The target was a glycolipid-binding protein from Chitinophagaceae, and the site was a patch of its beta strands together with neighbouring loops.

Here is the target's sequence: MKKKTVVWKGCYSNTTEYMELVRGESIIVRGHITGEEEGKPYYASYILHLNLQWEVQSVSVMMKSDESVELFFEKKPDGWFDKDGKALVTLKDCTDIDISLTPFTNTLPVRRLEMPRGATREITVLYFKLPEGEFYPMQQSYTNIDDRFYKYENIDGGYAAVLELDKDGIVVYYPGRWQRVFP

And here is the starting design, a minibinder of 65 residues: DRKEAVDRLEVLIARLDREILESGYFSDEEDYEKYAKEAERLLEEFQRGDISSEDVLEQLREFIK

Predicted starting complex, target first:
Amino acid sequence: MKKKTVVWKGCYSNTTEYMELVRGESIIVRGHITGEEEGKPYYASYILHLNLQWEVQSVSVMMKSDESVELFFEKKPDGWFDKDGKALVTLKDCTDIDISLTPFTNTLPVRRLEMPRGATREITVLYFKLPEGEFYPMQQSYTNIDDRFYKYENIDGGYAAVLELDKDGIVVYYPGRWQRVFP
Amino acid sequence: DRKEAVDRLEVLIARLDREILESGYFSDEEDYEKYAKEAERLLEEFQRGDISSEDVLEQLREFIK
């Protein structure tokens, strides 16, 4: 897979995302999101740099609405660092990221972990809560039900969903939230 | 086993959710969330052995009639 383009729409929201994944010496993912939240329009974008093992090397997130959010983090062997090179020690256990405005980031643990059918894995993600612009560690679990359906859960028990994925692990249907409309 | 049976039912519920979305039955997320909460409750009853998987799916289809 050298290049893949996916378009998602919100199931019950006025939201559209155009996502492009390009694989070369590394993997670069760019998402562009337009939507409406409580009657207010917004634009958001993200850029992920991954190695070929689907491990996050850096993440950039931008959102423009009434206020702007701009976040950048780099993952190094000894932890996460902000744009100024400051170590974010509370994030040290985070492996994957989860951006609240897109279903794409659910692909990260699926591809990185290569779970066998029936397996469950617990992870800690760096969670980006948008539009608030907050970020913090969040414990999650993923279960490979049958390779094309994965159960995603927040460990606190507040949320769970069974995600339908394509053969590349990219979301086709996220119940109540996102549906793929291309391809 | 029970975990496997629950997982299979959750896949069937996810497929029903997609059918409901494609039909346009719910016009907003709030109405969908009421249905989703009912599905969670029925799944708990299934886990306890109080109802069958067929009963869960039948009751969900009745919810959206």

The binder's first helix lay across the site, from target Ile145 and Phe149 to Tyr173, while a loop and the second helix approached target Tyr12. Every structure and outcome you'll meet here came from computer predictions of that interface, and none was measured.

The first variant combined E10Y and R18F. Binder Glu10 had formed a salt bridge with target Lys151 and rested on Val162, while binder Arg18 had paired with target Glu164 and leaned on Tyr173. Now, when it came to these substitutions, predicted binding got far worse. No reliable placement of the binder emerged. Trading both salt bridges for bulky, uncharged rings was a plausible cause, though neither change was tested alone.

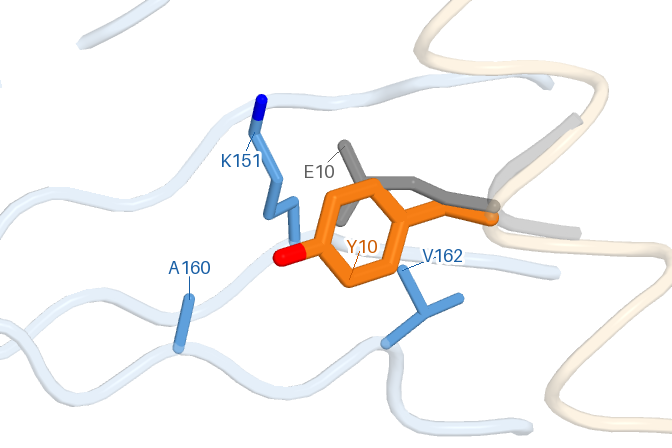
E10Y near target Lys151, Ala160 and Val162, with the old side chain in gray, the new one in orange and the target's residues in blue. Only one of the repeated predictions is pictured each time, with dashes for its possible hydrogen bonds; the description keeps to bonds found in a majority of the models.

Back on the starting design came K3R with Y32K. Binder Lys3 had only grazed target Gly118, Thr120 and Thr143, whereas Tyr32, on the second helix, had nestled against target Tyr12, Pro175 and Gly176. With this pair, the complex was expected to form far less readily. Its arrangement was too uncertain to read contacts from. A flexible, charged lysine was probably a poor substitute for a ring lying among other rings.

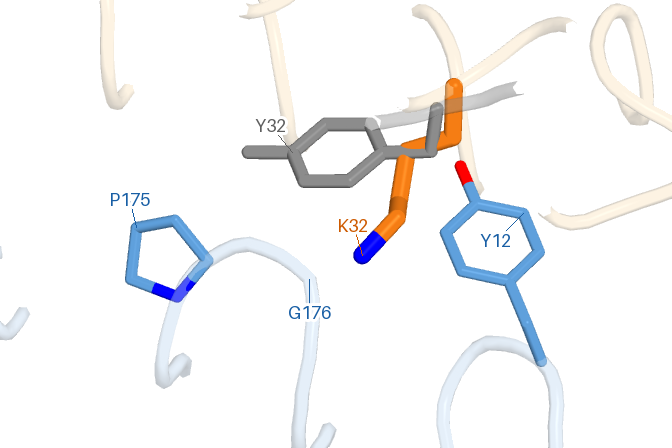
Y32K beside target Tyr12, Pro175 and Gly176.

Y32A cut that same tyrosine down to a methyl group. Per the predictions, this appeared to compromise binding severely. Ala32 still touched target Tyr12 but lost Pro175 and Gly176, and the hydrogen bonding between binder Asp17 and target Tyr173 rearranged. Alanine was presumably too short to span these target loops.

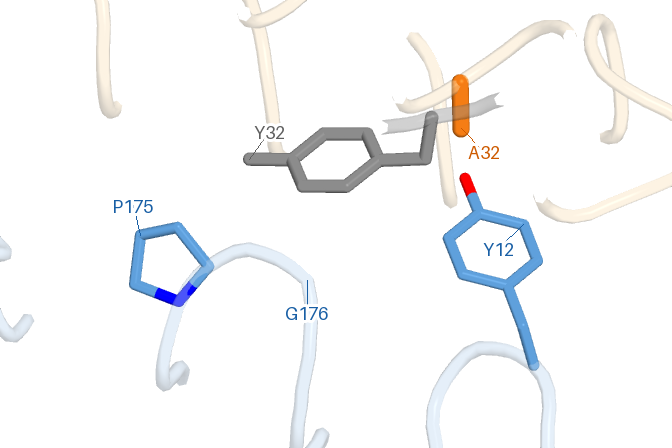
Y32A with target Tyr12, Pro175 and Gly176.

Next was D28I, in the binder's loop, where Asp28 had just brushed target Tyr12. Here, modelled binding stayed about where it was, and the substitution was not kept. Isoleucine made the same glancing contact, so its greasy surface likely had little to bury itself against.

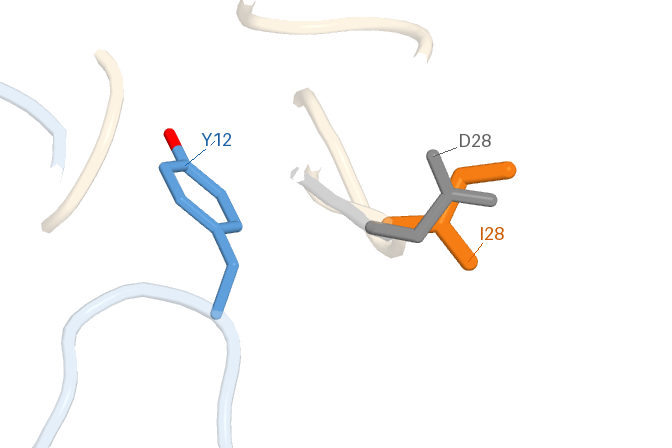
D28I near target Tyr12.

Y32W put a larger ring where binder Tyr32 had met target Tyr12, Pro175 and Gly176. With tryptophan, the complex was predicted to form less readily. Those contacts all survived, but binder Asp17 lost its backbone hydrogen bond to target Tyr173. Perhaps accommodating the extra bulk nudged the binder out of its fit.

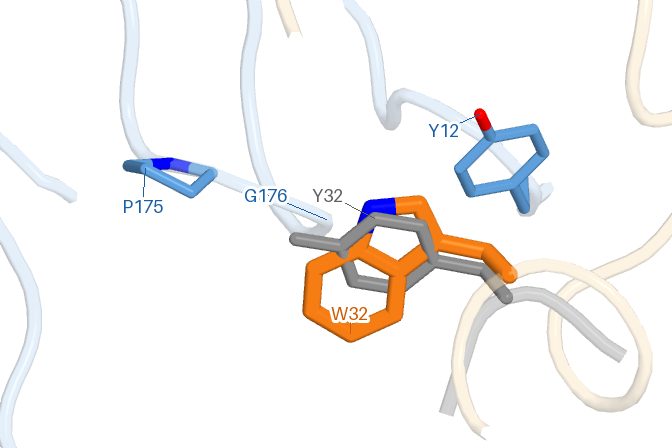
Y32W among target Tyr12, Pro175 and Gly176.

On the first helix, V11A shortened a valine that had sat on target Ile145 and Phe149. In the calculations, it appeared to weaken binding greatly. Ala11 kept both neighbours, binder Ala14 now reached target Phe149, and binder Arg18 pressed against target Glu164, while Asp17 lost its backbone hydrogen bond. A methyl group probably filled this hydrophobic spot less fully, even with the same partners.

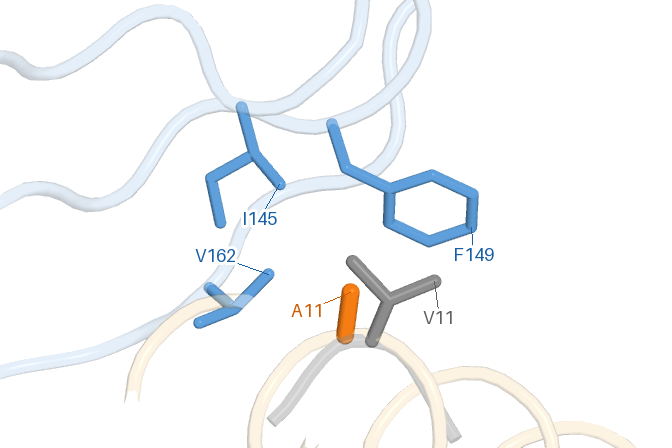
V11A beside target Ile145, Phe149 and Val162.

Then came L21F with Y32L. Binder Leu21 had been tucked among target Cys11, Tyr12, Tyr173 and Gln179, sharing Tyr12 with binder Tyr32. When it came to this pair, computed binding got much worse. Phe21 retained the leucine's partners, but Leu32 lost target Pro175. Contacts along the first helix shifted too, with Glu10 leaving target Val162. Crowding at 21, the missing ring at 32, or both could have been responsible.

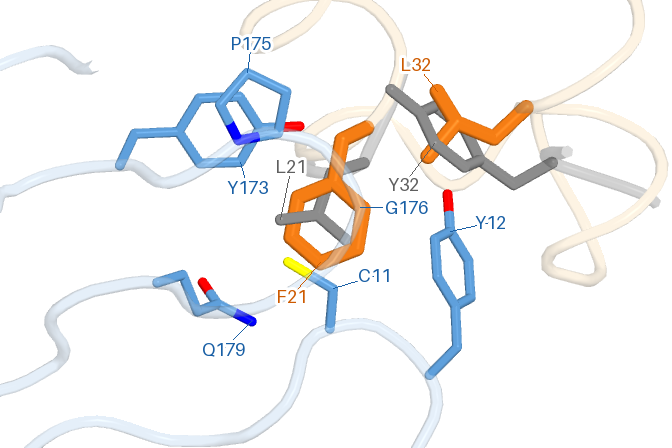
L21F and Y32L with target Cys11, Tyr12, Tyr173, Pro175, Gly176 and Gln179.

Another variant joined V11I, at the valine over target Ile145 and Phe149, with F26M, at a loop phenylalanine that had leaned on target Tyr12. The resulting complex was expected to form less readily. Ile11 held the valine's contacts, while Met26 scarcely reached Tyr12. Losing the contact between rings was one possible reason, and the added bulk at 11 was another.

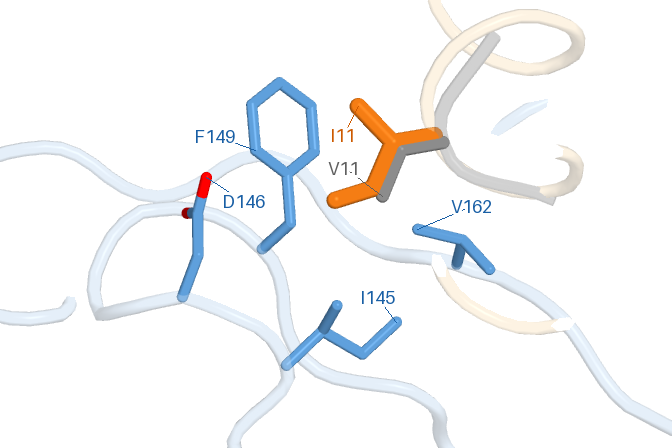
V11I near target Ile145, Asp146, Phe149 and Val162.

K3R was then paired with D17M. Binder Lys3 had been at the fringe of the site, while Asp17 had lain against target Tyr173 and made a backbone hydrogen bond to it. Per the modelling, the pair appeared to compromise binding badly. There was no trustworthy bound arrangement to inspect. Methionine may have disturbed the polar fit at Tyr173, but this variant could not separate the two changes.

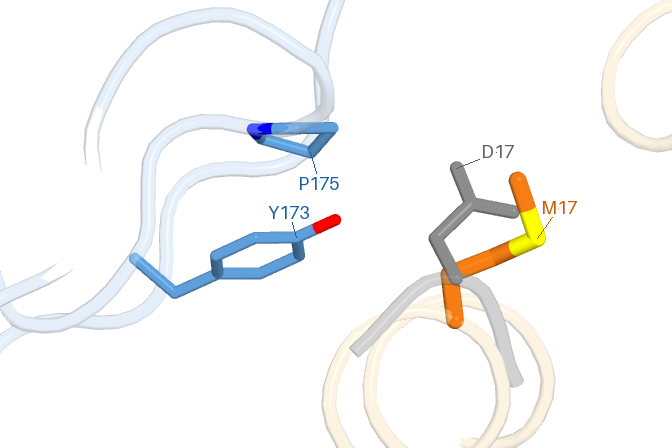
D17M beside target Tyr173 and Pro175.

V11R placed arginine where the binder's valine had met target Ile145 and Phe149. With this substitution, predicted binding got far worse, so the starting design remained the running best. The binder could not be positioned with confidence. A long, charged side chain likely suited this greasy patch poorly, and together with the alanine result, that suggested a need for moderate hydrophobic bulk.

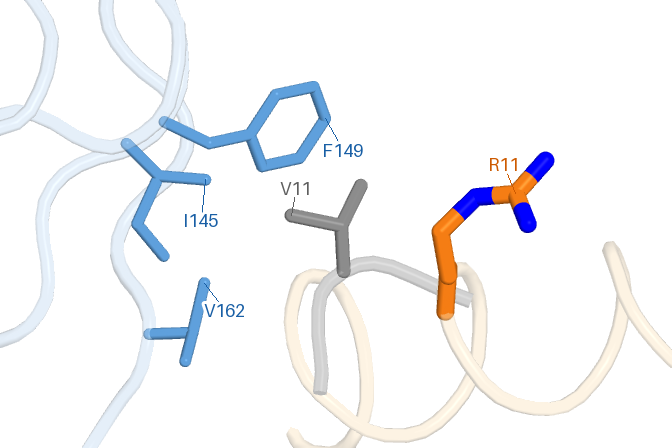
V11R, laid onto the earlier design's pose, with target Ile145, Phe149 and Val162.

The next variant carried A14T and D28T. Binder Ala14, on the first helix, had touched target Val162, and Asp28 had skimmed target Tyr12. With both threonines, the complex was predicted to form more readily, and this became the running best. Thr14 lay against target Phe149, Val162 and Tyr173 and hydrogen-bonded to the backbone of Val162, while Thr28 stayed marginal. Threonine offers both a methyl for packing and a hydroxyl for bonding, which could explain the gain, though neither substitution was isolated.

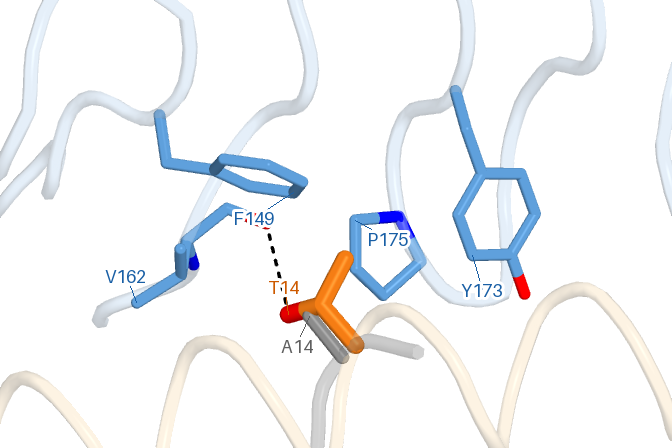
A14T among target Phe149, Val162, Tyr173 and Pro175.

On that new background came D17I and L21V. Binder Asp17 had rested on target Tyr173, and Leu21 on Cys11, Tyr12, Tyr173 and Gln179. By the calculations, the pair appeared to undermine binding severely. Both new side chains made only faint contact. Binder Thr14 lost target Phe149 and its hydrogen bond, and binder Phe26 lost target Tyr12, although Tyr32 gained a hydrogen bond to the backbone of target Gly176. Side chains branching so near the backbone may have seated the helix poorly, with valine also lacking leucine's reach.

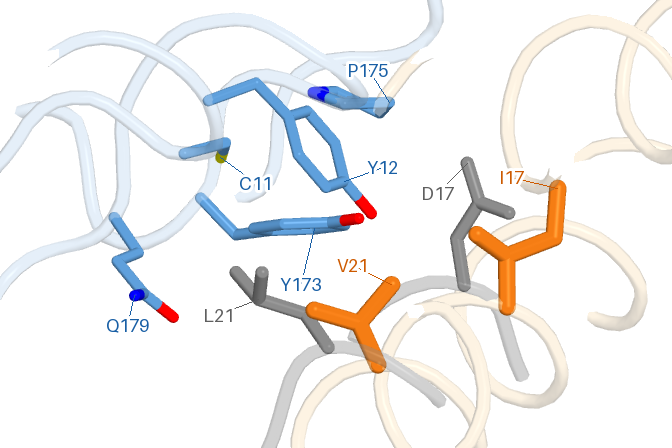
L21V and D17I with target Cys11, Tyr12, Tyr173, Pro175 and Gln179.

K3R and D7R altered the early turns of the first helix, where Lys3 had brushed target Thr120 and Thr143 and Asp7 had sat against Ile145. As for these arginines, modelled binding stayed roughly where it was, and neither was carried forward. Arg3 found no lasting partner, while Arg7 lay along target Thr143 and Ile145. The extra contact may have been offset by bringing positive charge near target Lys151.

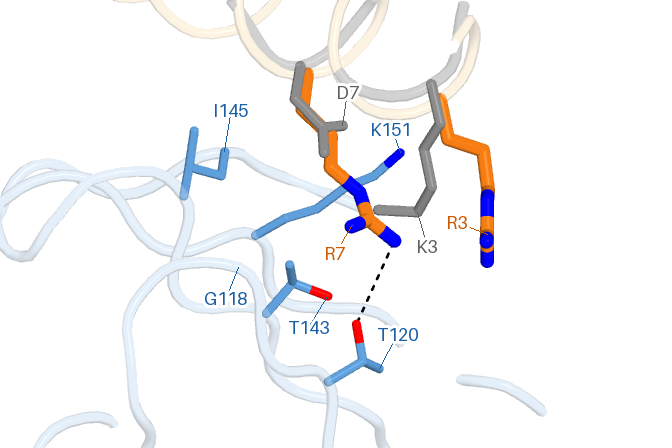
D7R and K3R near target Gly118, Thr120, Thr143, Ile145 and Lys151.

D7L replaced that same aspartate beside target Ile145. With leucine there, the complex was expected to form more readily, and the variant became the running best. Leu7 kept Ile145 and added target Lys151. A nonpolar side chain probably made a better partner for the isoleucine and for the hydrocarbon stem of the lysine.

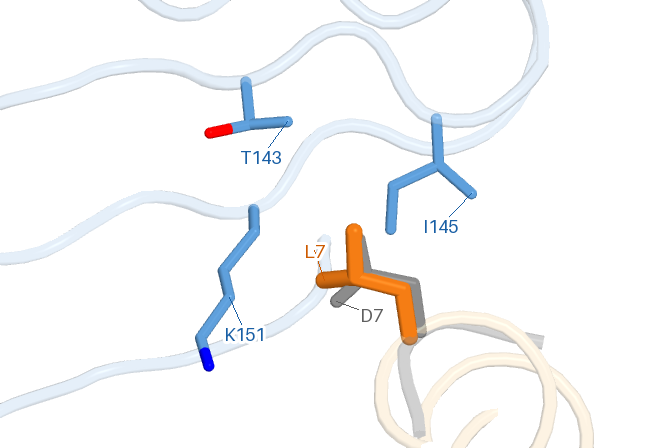
D7L beside target Thr143, Ile145 and Lys151.

K3R was then tried alone, in a design where binder Lys3 had no consistent contact with the target. Per the predictions, it appeared to be about neutral, and lysine stayed. Arg3 did make a hydrogen bond to target Thr120, but such a bond at the rim may do little more than replace one with water.

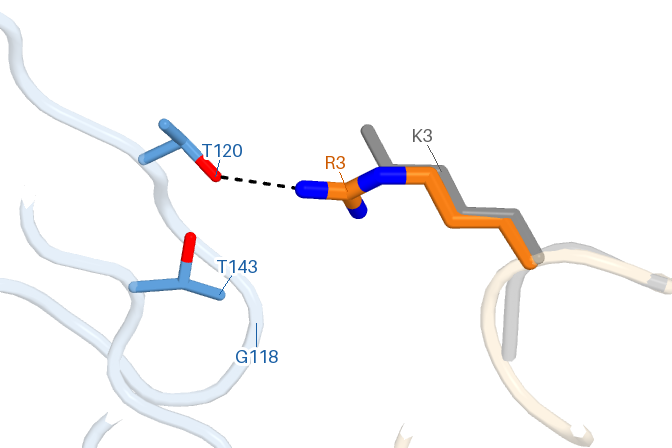
K3R near target Gly118, Thr120 and Thr143.

L7F exchanged the leucine lying on target Ile145 and Lys151 for a ring. The complex was predicted to form about as readily, so leucine was retained. Phe7 held both partners and also reached target Thr143. Leucine had perhaps already covered the useful nonpolar surface.

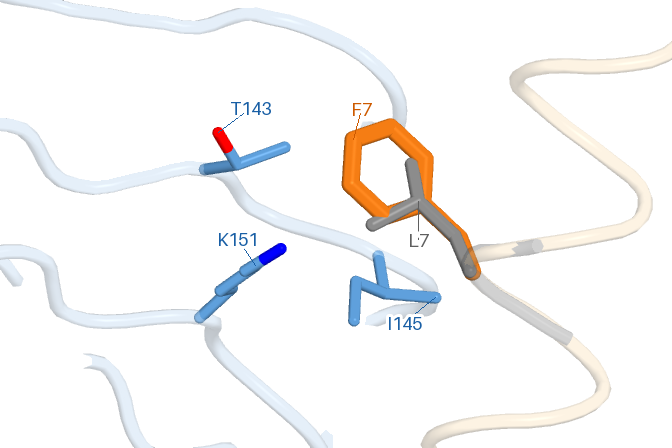
L7F with target Thr143, Ile145 and Lys151.

L7F was also combined with F26Y, which added a hydroxyl to the binder ring resting on target Tyr12. When it came to this pair, computed binding got worse, and the running best stood. Phe7 made the same contacts as before, but Tyr26 hardly met Tyr12, even as binder Tyr32 regained target Pro175. Since L7F alone had been neutral, F26Y was the likely cause, perhaps because the hydroxyl was awkward to accommodate.

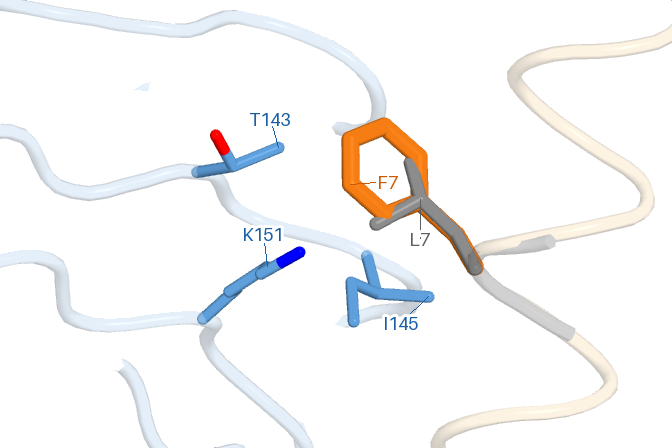
L7F beside target Thr143, Ile145 and Lys151.

The best design overall therefore carried D7L, A14T and D28T. It was predicted to bind better than the start, with a confidently modelled interface in which binder Glu29 also touched target Tyr12.

Here is its sequence: DRKEAVLRLEVLITRLDREILESGYFSTEEDYEKYAKEAERLLEEFQRGDISSEDVLEQLREFIK

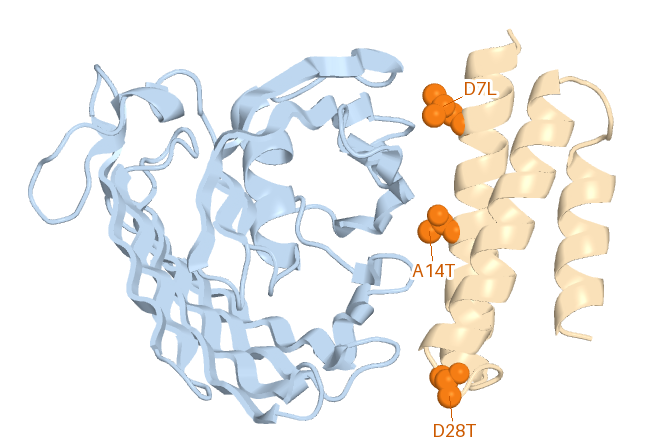
The whole final complex, with the target in pale blue, the binder in pale orange and the side chains that differ from the start as orange spheres.

So what did this target want from a binder? The predictions favored a helix with closely sized hydrophobic side chains: leucine at 7 against target Ile145 and Lys151, with phenylalanine doing about as well, valine at 11 over Ile145 and Phe149, and leucine at 21 among Cys11, Tyr12, Tyr173 and Gln179. Between them, the favored design placed threonine at 14, reaching the backbone of target Val162, and aspartate at 17, against target Tyr173. Binder Arg15 rested on target Phe149, and Glu10 and Arg18 supplied opposite charges for target Lys151 and Glu164. Bear in mind that positions 10, 14, 17, 18 and 21 were only ever changed in pairs, so their individual needs were less certain.

Beyond that helix, the predictions favored aromatic rings around target Tyr12, specifically phenylalanine at 26 and tyrosine at 32, while binder positions 3 and 28 seemed tolerant. They argued against shrinking or charging position 11, replacing either of those rings even with a close relative, trading the salt bridges for aromatics, or putting beta-branched residues at 17 and 21 together. Above all, they favored a snug fit along the middle of the site over extra contacts at its rim.